The target is a bacterial protein annotated as a cell division protease FtsH-like protein, and the sequence used here may be a single domain of it. The site is a mostly helical surface where aromatic and aliphatic side chains lie alongside lysines, an arginine and several polar residues.

Target sequence: MYDYLIVTHIPAFYKINLYNELNKKLNIFVIFIASDTDEKRSNDFSNLANANFKYKVLFDGNFQSRNIFINISNINKMLKILKFKRLIVSGWDLIEFWYLVFSNKKIKNYLTLESTIIESSHKNIKGFIKKIFLSRISTVFASGQLHLQLLNVLNYLGNVKVTKGVGIINKPSYEIIEKEYNKNFLYIGRLSSVKNLEMMVTVFNELPEFSLTIIGDGSQKNMLQNIANSNIMFKNSINNNMLKAEFLNHDIFILPSLSEPWGLVIEESLYFGLPVIISKNCGASELISNGVNGYIFNPKDKKGLKNIILNIDQSTYQNLIDGVSKFSLQQKDKEQVNTYL

The starting design was a 94-residue minibinder with four helices: DEPPELAKEIMREMMKMAKDPEGLQKVADEVRRRRRRRSDDDDDDGDDGDDDDDEIEWLLETLKMYAKKNPKHNPRLLELVERLERLLEEEARR

Structure prediction before any mutation:
Amino acid sequence: MYDYLIVTHIPAFYKINLYNELNKKLNIFVIFIASDTDEKRSNDFSNLANANFKYKVLFDGNFQSRNIFINISNINKMLKILKFKRLIVSGWDLIEFWYLVFSNKKIKNYLTLESTIIESSHKNIKGFIKKIFLSRISTVFASGQLHLQLLNVLNYLGNVKVTKGVGIINKPSYEIIEKEYNKNFLYIGRLSSVKNLEMMVTVFNELPEFSLTIIGDGSQKNMLQNIANSNIMFKNSINNNMLKAEFLNHDIFILPSLSEPWGLVIEESLYFGLPVIISKNCGASELISNGVNGYIFNPKDKKGLKNIILNIDQSTYQNLIDGVSKFSLQQKDKEQVNTYL
Amino acid sequence: DEPPELAKEIMREMMKMAKDPEGLQKVADEVRRRRRRRSDDDDDDGDDGDDDDDEIEWLLETLKMYAKKNPKHNPRLLELVERLERLLEEEARR
């Protein structure tokens, strides 16, 4: 009956958007392991009222508080009544996913792989464990090229389809306005060590004619504030619906992560018309062509980042804006959806 | 291949024990608390410590502890987990 049974962590807004598009062309049923991951933050981060597909939430509460074995019992009950052609599990990190792929026929088992060769342990015993999981998978949806590299080093020989994404972002309307280059740079995200923000702050400390706005919270916030010069501003975390104003008020987005499985904020930046300067270790870096819609750099190369920033002037900025305007997220989203057909 | 078949048998035995999912979860929570204390890191890294690699180790430790604490548990589960752990250790030495 269903073309896909999809099992995934939580009803994140970008997954809901993707599944809504899938449900226009396919008959799907979605099982969400839990309803939320941050009980204090968002009463509507997982607002399933927007879902146009059939679904079940196994645990109504914070993901970290779930009873895994009650979840497995409930999954087993549902497998007795659901009829489906293919099963998608959304990773190899949950015991529920392991149970599912070892309980279902291999030919029906599909994996959404959102881990990359950069952050995923793939050597020694941990690589061997992942090979055991993959032995039960007949098709992998890989988010991008870094994800394909992980499958290659794990010697996966099954079918692979590249989605070029991990979901579909919200696309609020906005007015396209001619921009002057005012050297205003933007970062939005967690303030943790993996985001490599200390290096970025050190670069902008040396560039007083450039400004940087850092929006977010995290363990490094106080340290970053203490070392930052006056050209660097910090703002608290904002809701997704407020991101539009921040993107429109800045010129270039930077994501210098040491590791970033995809980086949906890169897609958001491009949607709002901002060129990006991003680490080569971002999964979404494959959406960027150097000098066209942004720049890709080695996150360990501080001088490289500094040189990229210094070499952007009014003329090159206009070329970058033009390149971003020719990038179609709508086309990318259609191609993403089509990989499931 | 023997390791995927062992994993399949472990999942079957775990399903039989799903008649006591709350008891199994109590053991799982205790194992997670013990693992957190052993890996007591300074700070900050609270990003990816719970990813896919750690979950399998946590599961195996949980199943062993549960099997030892419940006198009616199936000794088959303990045997299967120990066999899989030995195969994983042998692979790590290669």
């Amino acid at each position: 009956m269903y073309d896909y049974l999809i099992v995934t962590h939580i009803p994140a807004f970008y997954k809901i958007n993707l599944y809504n598009e899938l449900n226009k062309k396919l008959n799907i049923f979605v099982i969400f392991i839990a309803s939320d991951t941050d009980e204090k933050r968002s009463n509507d981060f997982s607002n399933l009222a927007n879902a146009n597909f059939k679904y079940k939430v196994l645990f109504d509460g914070n993901f970290q508080s779930r009873n895994i074995f009650i979840n497995i019992s409930n999954i087993n009950k549902m497998l007795k009544i659901l009829k489906f052609k293919r099963l998608i599990v959304s990773g190899w990190d949950l015991i529920e996913f392991w149970y599912l792929v070892f309980s279902n026929k291999k030919i029906k088992n599909y994996l959404t792989l959102e881990s990359t060769i950069i952050e995923s342990s793939h050597k020694n015993i941990k690589g061997f464990i992942k090979k055991i999981f993959l032995s039960r998978i007949s098709t992998v949806f890989a988010s991008g090229q870094l994800h394909l590299q992980l499958l290659n080093v794990l010697n996966y020989l099954g079918n692979v389809k590249v989605t070029k994404g991990v979901g579909i972002i919200n696309k609020p309307s906005y007015e396209i306005i001619e921009k002057e280059y005012n050297k205003n740079f933007l970062y939005i995200g967690r303030l943790s060590s993996v985001k490599n923000l200390e290096m970025m702050v050190t670069v902008f400390n040396e560039l007083p004619e450039f400004s940087l706005t850092i929006i977010g919270d995290g363990s490094q916030k106080n340290m970053l504030q203490n070392i930052a010069n006056s050209n660097i501003m910090f703002k608290n975390s904002i809701n997704n619906n407020m991101l539009k104003a921040e993107f429109l008020n800045h010129d270039i987005f930077i994501l210098p992560s040491l590791s970033e499985p995809w980086g949906l904020v890169i897609e958001e930046s491009l949607y709002f018309g901002l060129p990006v300067i991003i680490s080569k270790n971002c999964g979404a870096s494959e959406l960027i062509s150097n000098g066209v819609n942004g720049y890709i750099f080695n996150p360990k190369d501080k001088k490289g980042l500094k040189n990229i920033i210094l070499n952007i002037d009014q003329s090159t900025y206009q070329n970058l804006i033009d390149g971003v305007s020719k990038f179609s997220l709508q086309q990318k989203d259609k191609e993403q959806v089509n990989t499931y057909l | 291949d023997e390791p995927p078949e062992l994993a399949k048998e472990i999942m079957r035995e775990m399903m039989k024990m799903a008649k006591d999912p709350e008891g199994l979860q109590k053991v799982a929570d205790e194992v997670r608390r013990r693992r957190r204390r052993r890996s007591d890191d300074d700070d900050d890294d609270g990003d990816d410590g719970d990813d896919d690699d750690d979950e399998i180790e946590w599961l195996l430790e949980t199943l062993k502890m549960y099997a030892k604490k419940n006198p009616k548990h199936n000794p088959r589960l303990l045997e299967l987990v120990e066999r899989l752990e030995r195969l994983l250790e042998e692979e790590a030495r290669r």

All structures and outcomes here were computed rather than measured, with each change in binding reflecting how a structure prediction model rated that variant's interface. Each step made one mutation in the best design so far.

## Step 1: Met65Ala

Met65, in the binder's third helix, had no stable contact with the target. With alanine there, the model found the design about as likely to bind, and the mutation was not kept. Alanine also stayed out of the interface, which probably explains the indifference.

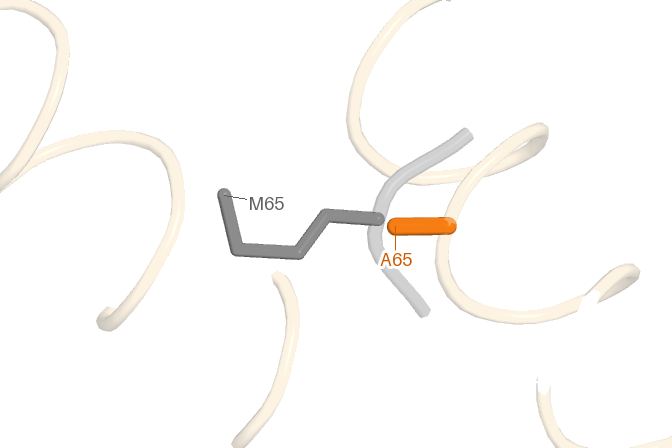
Met65Ala, with the old side chain in gray and the new in orange; target residues, blue in these close-ups, are too distant to appear here. The close-ups each come from a single predicted structure, whose polar contacts are dashed; the text counts only contacts that most of the models share.

## Step 2: Asp44Thr

Binder Asp44 sat in the acidic loop before helix 3, without a regular partner on the target. Threonine left the predicted likelihood of binding essentially unchanged and was dropped. It found no partner either.

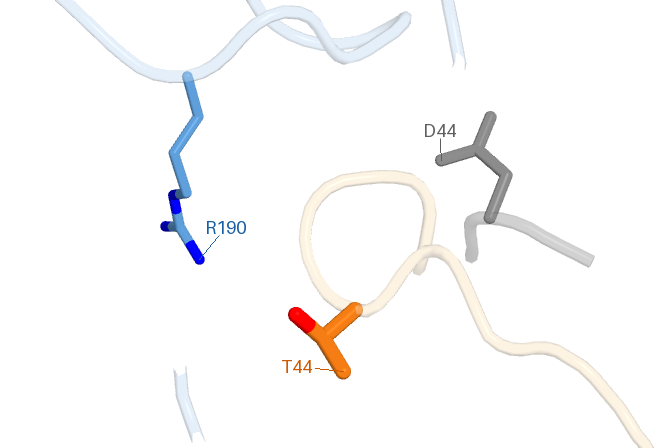
Asp44Thr near target Arg190, with the old binder overlaid on the new pose.

## Step 3: Asp54Asn

This mutation neutralized a helix 3 aspartate that made no lasting target contact. By the model, binding was about as likely as before, so aspartate stayed. Asparagine added no contact, and the salt bridge from binder Asp52 to target Lys130 disappeared at no apparent cost.

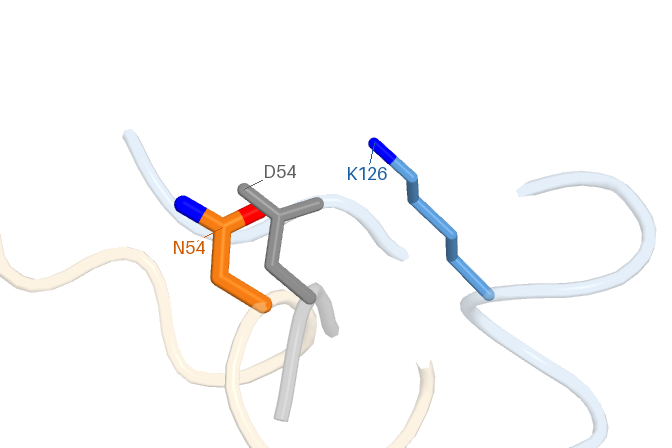
Asp54Asn beside target Lys126.

## Step 4: Glu22Tyr

Glu22, in binder helix 2, grazed target Asn67 and Ile70. The tyrosine variant came out about level in the model and was set aside. Its ring rested on Ile70, and binder Met14 reached target Tyr99, but this extra packing seemed to add little.

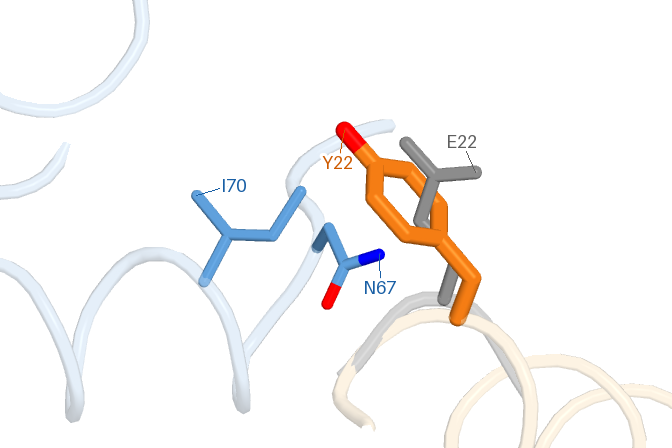
Glu22Tyr with target Asn67 and Ile70.

## Step 5: Glu91Val

In helix 4, binder Glu91 lay against target Phe128. Valine made binding neither clearly more nor less likely by the model, and was not retained. It touched target Asn124 as well as Phe128, and the pose shifted. Binder Met15 gained target Ile72 while binder Pro21 lost target Phe69 and Ile70, so gains and losses may have cancelled.

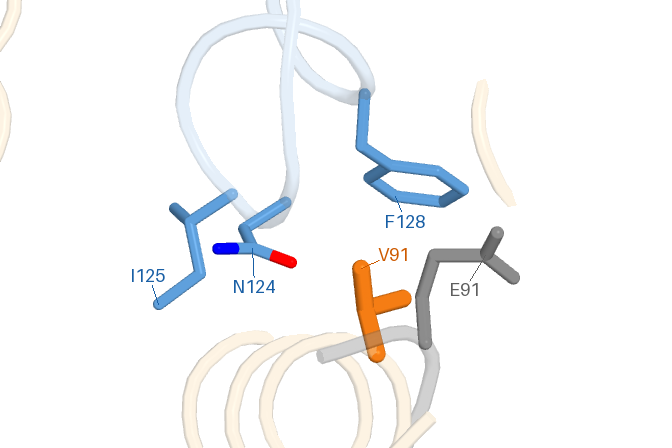
Glu91Val with target Asn124, Ile125 and Phe128.

## Step 6: Asp44Met

The binder's unpartnered loop residue Asp44 was next replaced by methionine. The modelled chance of binding hardly moved, and the starting design remained the best so far. Methionine reached target Glu39, while binder Asp52 lost its salt bridge to target Lys130. Together with the threonine result, this suggested that position 44 mattered little.

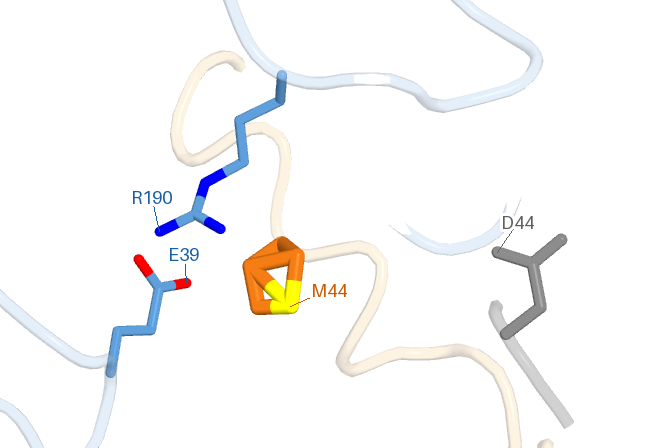
Asp44Met near target Glu39 and Arg190, with the old binder overlaid on the new pose.

## Step 7: Lys8Arg

Lys8, in binder helix 1, sat close to another positive charge, target Arg136. The model judged the arginine variant similarly likely to bind, and lysine stayed. Arginine leaned on target Phe102, but a swap between two long, positive side chains was perhaps too conservative to register.

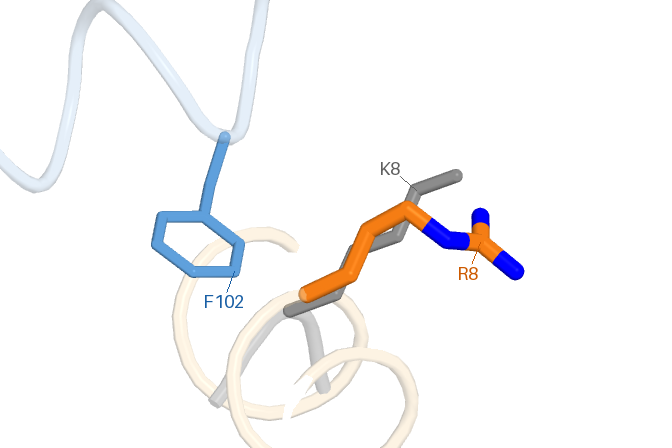
Lys8Arg with target Phe102.

## Step 8: Met11Tyr

Met11, in binder helix 1, nestled among target Trp98, Tyr99 and Phe102. Tyrosine made the design far less likely to bind, by the model, and was rejected. The binder could no longer be placed reliably, leaving no contacts to interpret. A flexible methionine may fit between these aromatic rings where a rigid, bulkier tyrosine cannot.

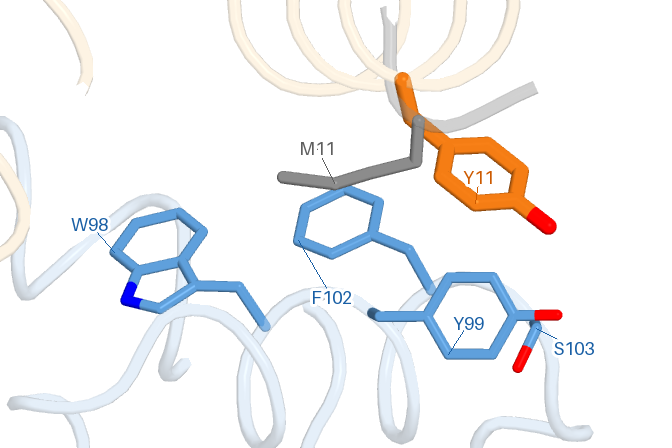
Met11Tyr with target Trp98, Tyr99, Phe102 and Ser103.

## Step 9: Ala7Asp

One turn earlier in helix 1, binder Ala7 rested against target Phe102. Predicted binding became far less likely with aspartate, so alanine was retained. The model gave no trustworthy arrangement of the complex. A plausible cause was the cost of burying a larger, charged group against a nonpolar ring.

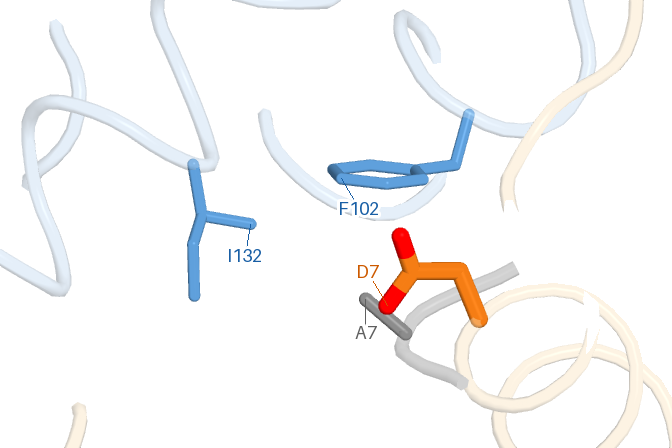
Ala7Asp with target Phe102 and Ile132.

## Step 10: Asp53Val

Asp53, in binder helix 3, touched target Lys126. With valine, the design was more likely to bind by the model and became the best design so far. Valine kept that contact and added target Ile129 and Lys130, probably because its branched hydrocarbon suited the isoleucine and the nonpolar stems of the lysines. Elsewhere, binder Asp52 gained a hydrogen bond to target Ser120, while binder Gln25 lost one to the backbone of target Ile68.

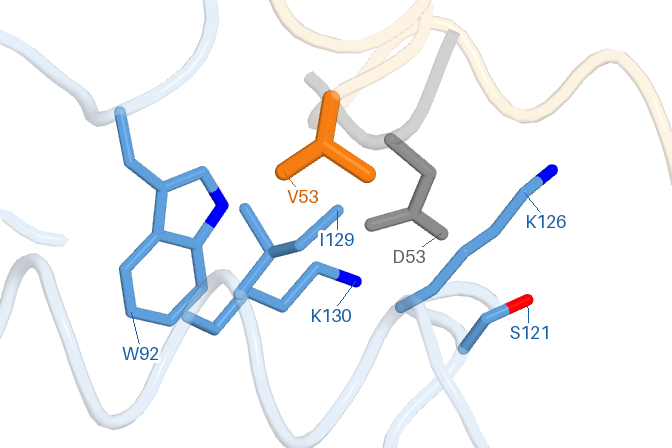
Asp53Val with target Trp92, Ser121, Lys126, Ile129 and Lys130.

## Step 11: Gly49Asp

Binder Gly49, near the start of helix 3, had no persistent target contact. Aspartate was about as likely to bind as the Val53 design, by the model, and was not carried forward. The added charge found no consistent partner.

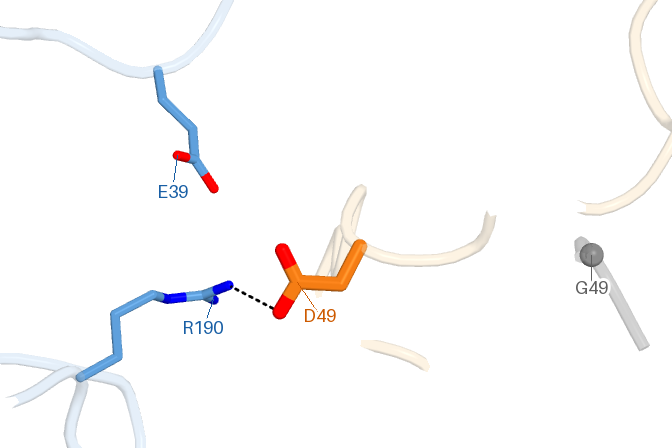
Gly49Asp near target Glu39 and Arg190, with the old binder overlaid on the new pose.

## Step 12: Asp50Gly

The next binder residue, Asp50, only brushed target Glu119, Ser121 and Lys126. Removing its side chain made no real difference to the predicted chance of binding, and aspartate stayed. Glycine did not engage the target, although binder Val53 reached target Trp92 and binder Glu57 reached target Lys126. The lost contacts were probably too light to matter.

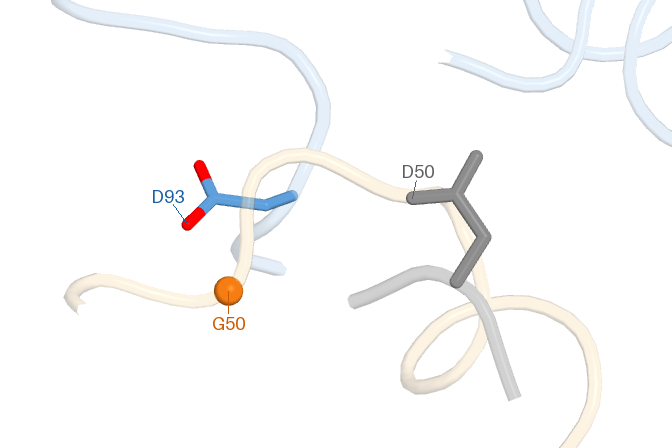
Asp50Gly near target Asp93, with the old binder overlaid on the new pose.

## Step 13: Met15Gly

In the best design so far, Met15 of helix 1 packed against target Ile72 and Tyr99. The model rated the glycine variant more likely to bind, and the mutation was kept alongside Val53. Glycine merely skimmed target Asn76 and Tyr99, so its own contacts did not explain the gain. However, binder Met11 regained its packing against target Tyr99 and Phe102. Removing the bulk may have let helix 1 settle better, even though binder Lys8 again approached the like charge of target Arg136.

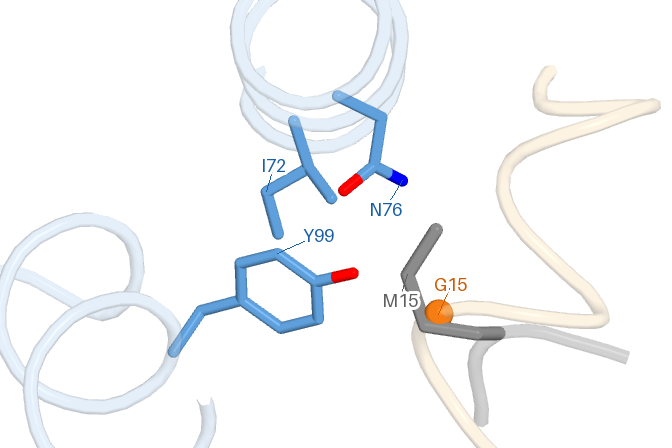
Met15Gly with target Ile72, Asn76 and Tyr99.

## Step 14: Ala28Gln

Ala28, in binder helix 2, made glancing contact with target Phe69. By the model, glutamine left the design less likely to bind, and it was discarded. It packed against Phe69, but binder Leu59 lost that ring and binder Met14 lost target Ile72 and Tyr99. The longer polar side chain may have displaced more useful hydrophobic packing.

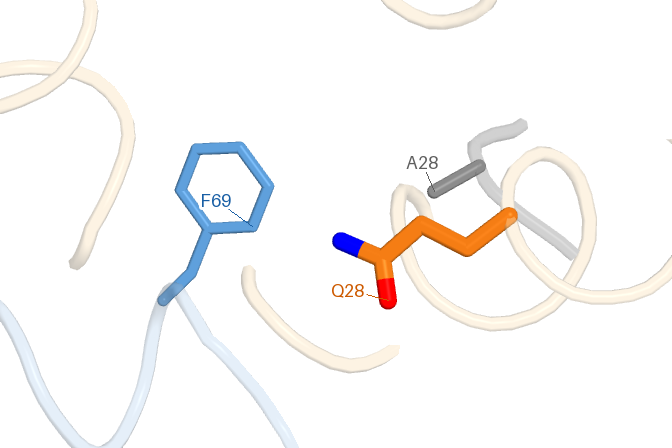
Ala28Gln with target Phe69.

## Step 15: Asp50Thr

At this point, binder Asp50 in helix 3 had only a faint contact with target Glu119. Threonine had little effect on how likely the model considered binding, and was not adopted. Like glycine, it made no stable contact, suggesting a tolerant position.

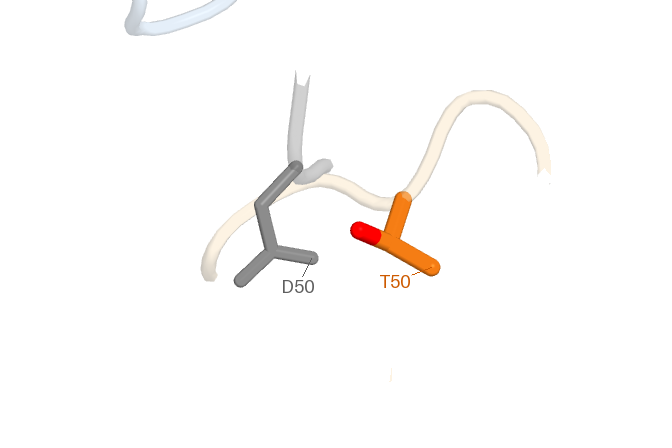
Asp50Thr, with the old binder overlaid on the new pose and no target residue near enough to draw.

## Step 16: Asp52Leu

Binder Asp52, in helix 3, lay against target Trp92, hydrogen-bonded to Trp92 and Ser115, and formed a salt bridge with target Lys130. Binding was more likely with leucine, by the model, and it joined Gly15 and Val53 in the best design so far. Leucine packed among target Trp92, Trp98, Ile129 and Lys130, while binder Ala28 and Trp58 settled against target Phe69. Covering this hydrophobic surface apparently outweighed the lost polar interactions, which included salt bridges from binder Asp54 and Glu55.

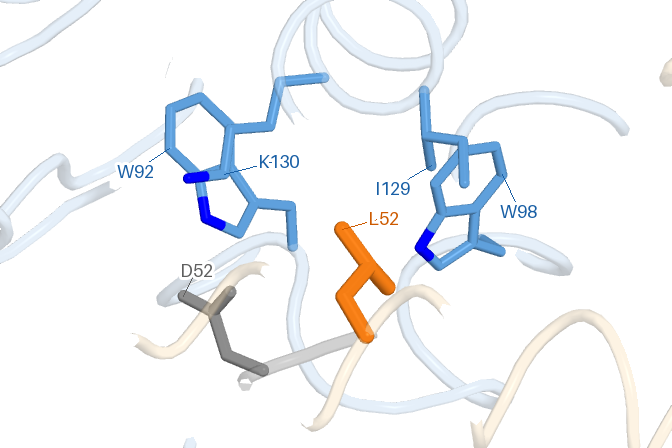
Asp52Leu with target Trp92, Trp98, Ile129 and Lys130, the old binder overlaid on the new pose.

## Step 17: Asp48Tyr

Asp48, at the start of binder helix 3, touched target Ser120. The model found the tyrosine variant roughly as likely to bind, so it was not kept. Tyrosine held no target contact, suggesting that the one with Ser120 was dispensable.

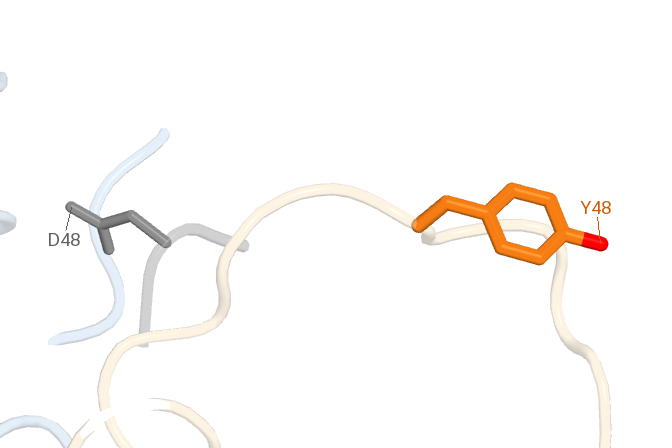
Asp48Tyr, with the old binder overlaid on the new pose and no target residue near enough to draw.

## The final design and what the target wants

The best design overall carried Met15Gly, Asp52Leu and Asp53Val. By the model, it was far more likely to bind than the starting design, and its interface was predicted with confidence.

Final sequence: DEPPELAKEIMREMGKMAKDPEGLQKVADEVRRRRRRRSDDDDDDGDDGDDLVDEIEWLLETLKMYAKKNPKHNPRLLELVERLERLLEEEARR

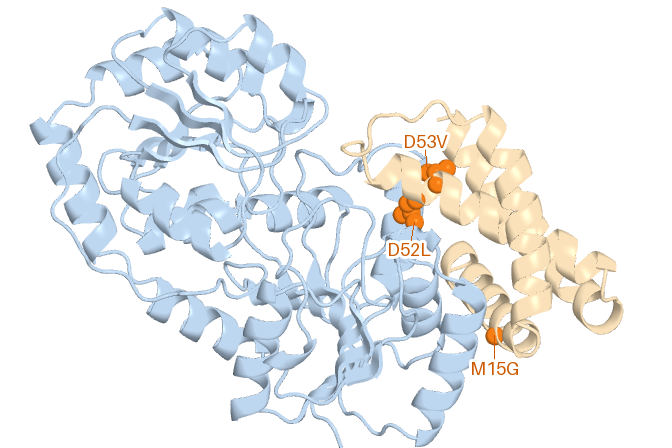
The final complex, with the target in pale blue, the binder in pale orange and side chains that differ from the start as orange spheres.

The predictions favored close-fitting nonpolar side chains across three parts of the target. Binder Ala7 and Met11 covered the aromatic group of Trp98, Tyr99 and Phe102. Binder Met14, Pro21, Leu24, Ala28, Trp58 and Leu59 surrounded target Phe69, with Gln25 hydrogen-bonding to the target backbone nearby. Binder Leu52, Val53, Ile56 and Leu88 gathered around target Ile129, where aliphatic residues at binder positions 52 and 53 were preferred to aspartate despite the nearby lysines.

Size also mattered to the model, which favored alanine at binder positions 7 and 28, glycine at 15 and a flexible methionine at 11. It disfavored an acidic side chain at 7, a bulky ring at 11 and a longer polar side chain at 28. The mutations tried in the acidic stretch from 44 to 50, and at 8, 22, 54, 65 and 91, offered no clear predicted gain, even when they added contacts.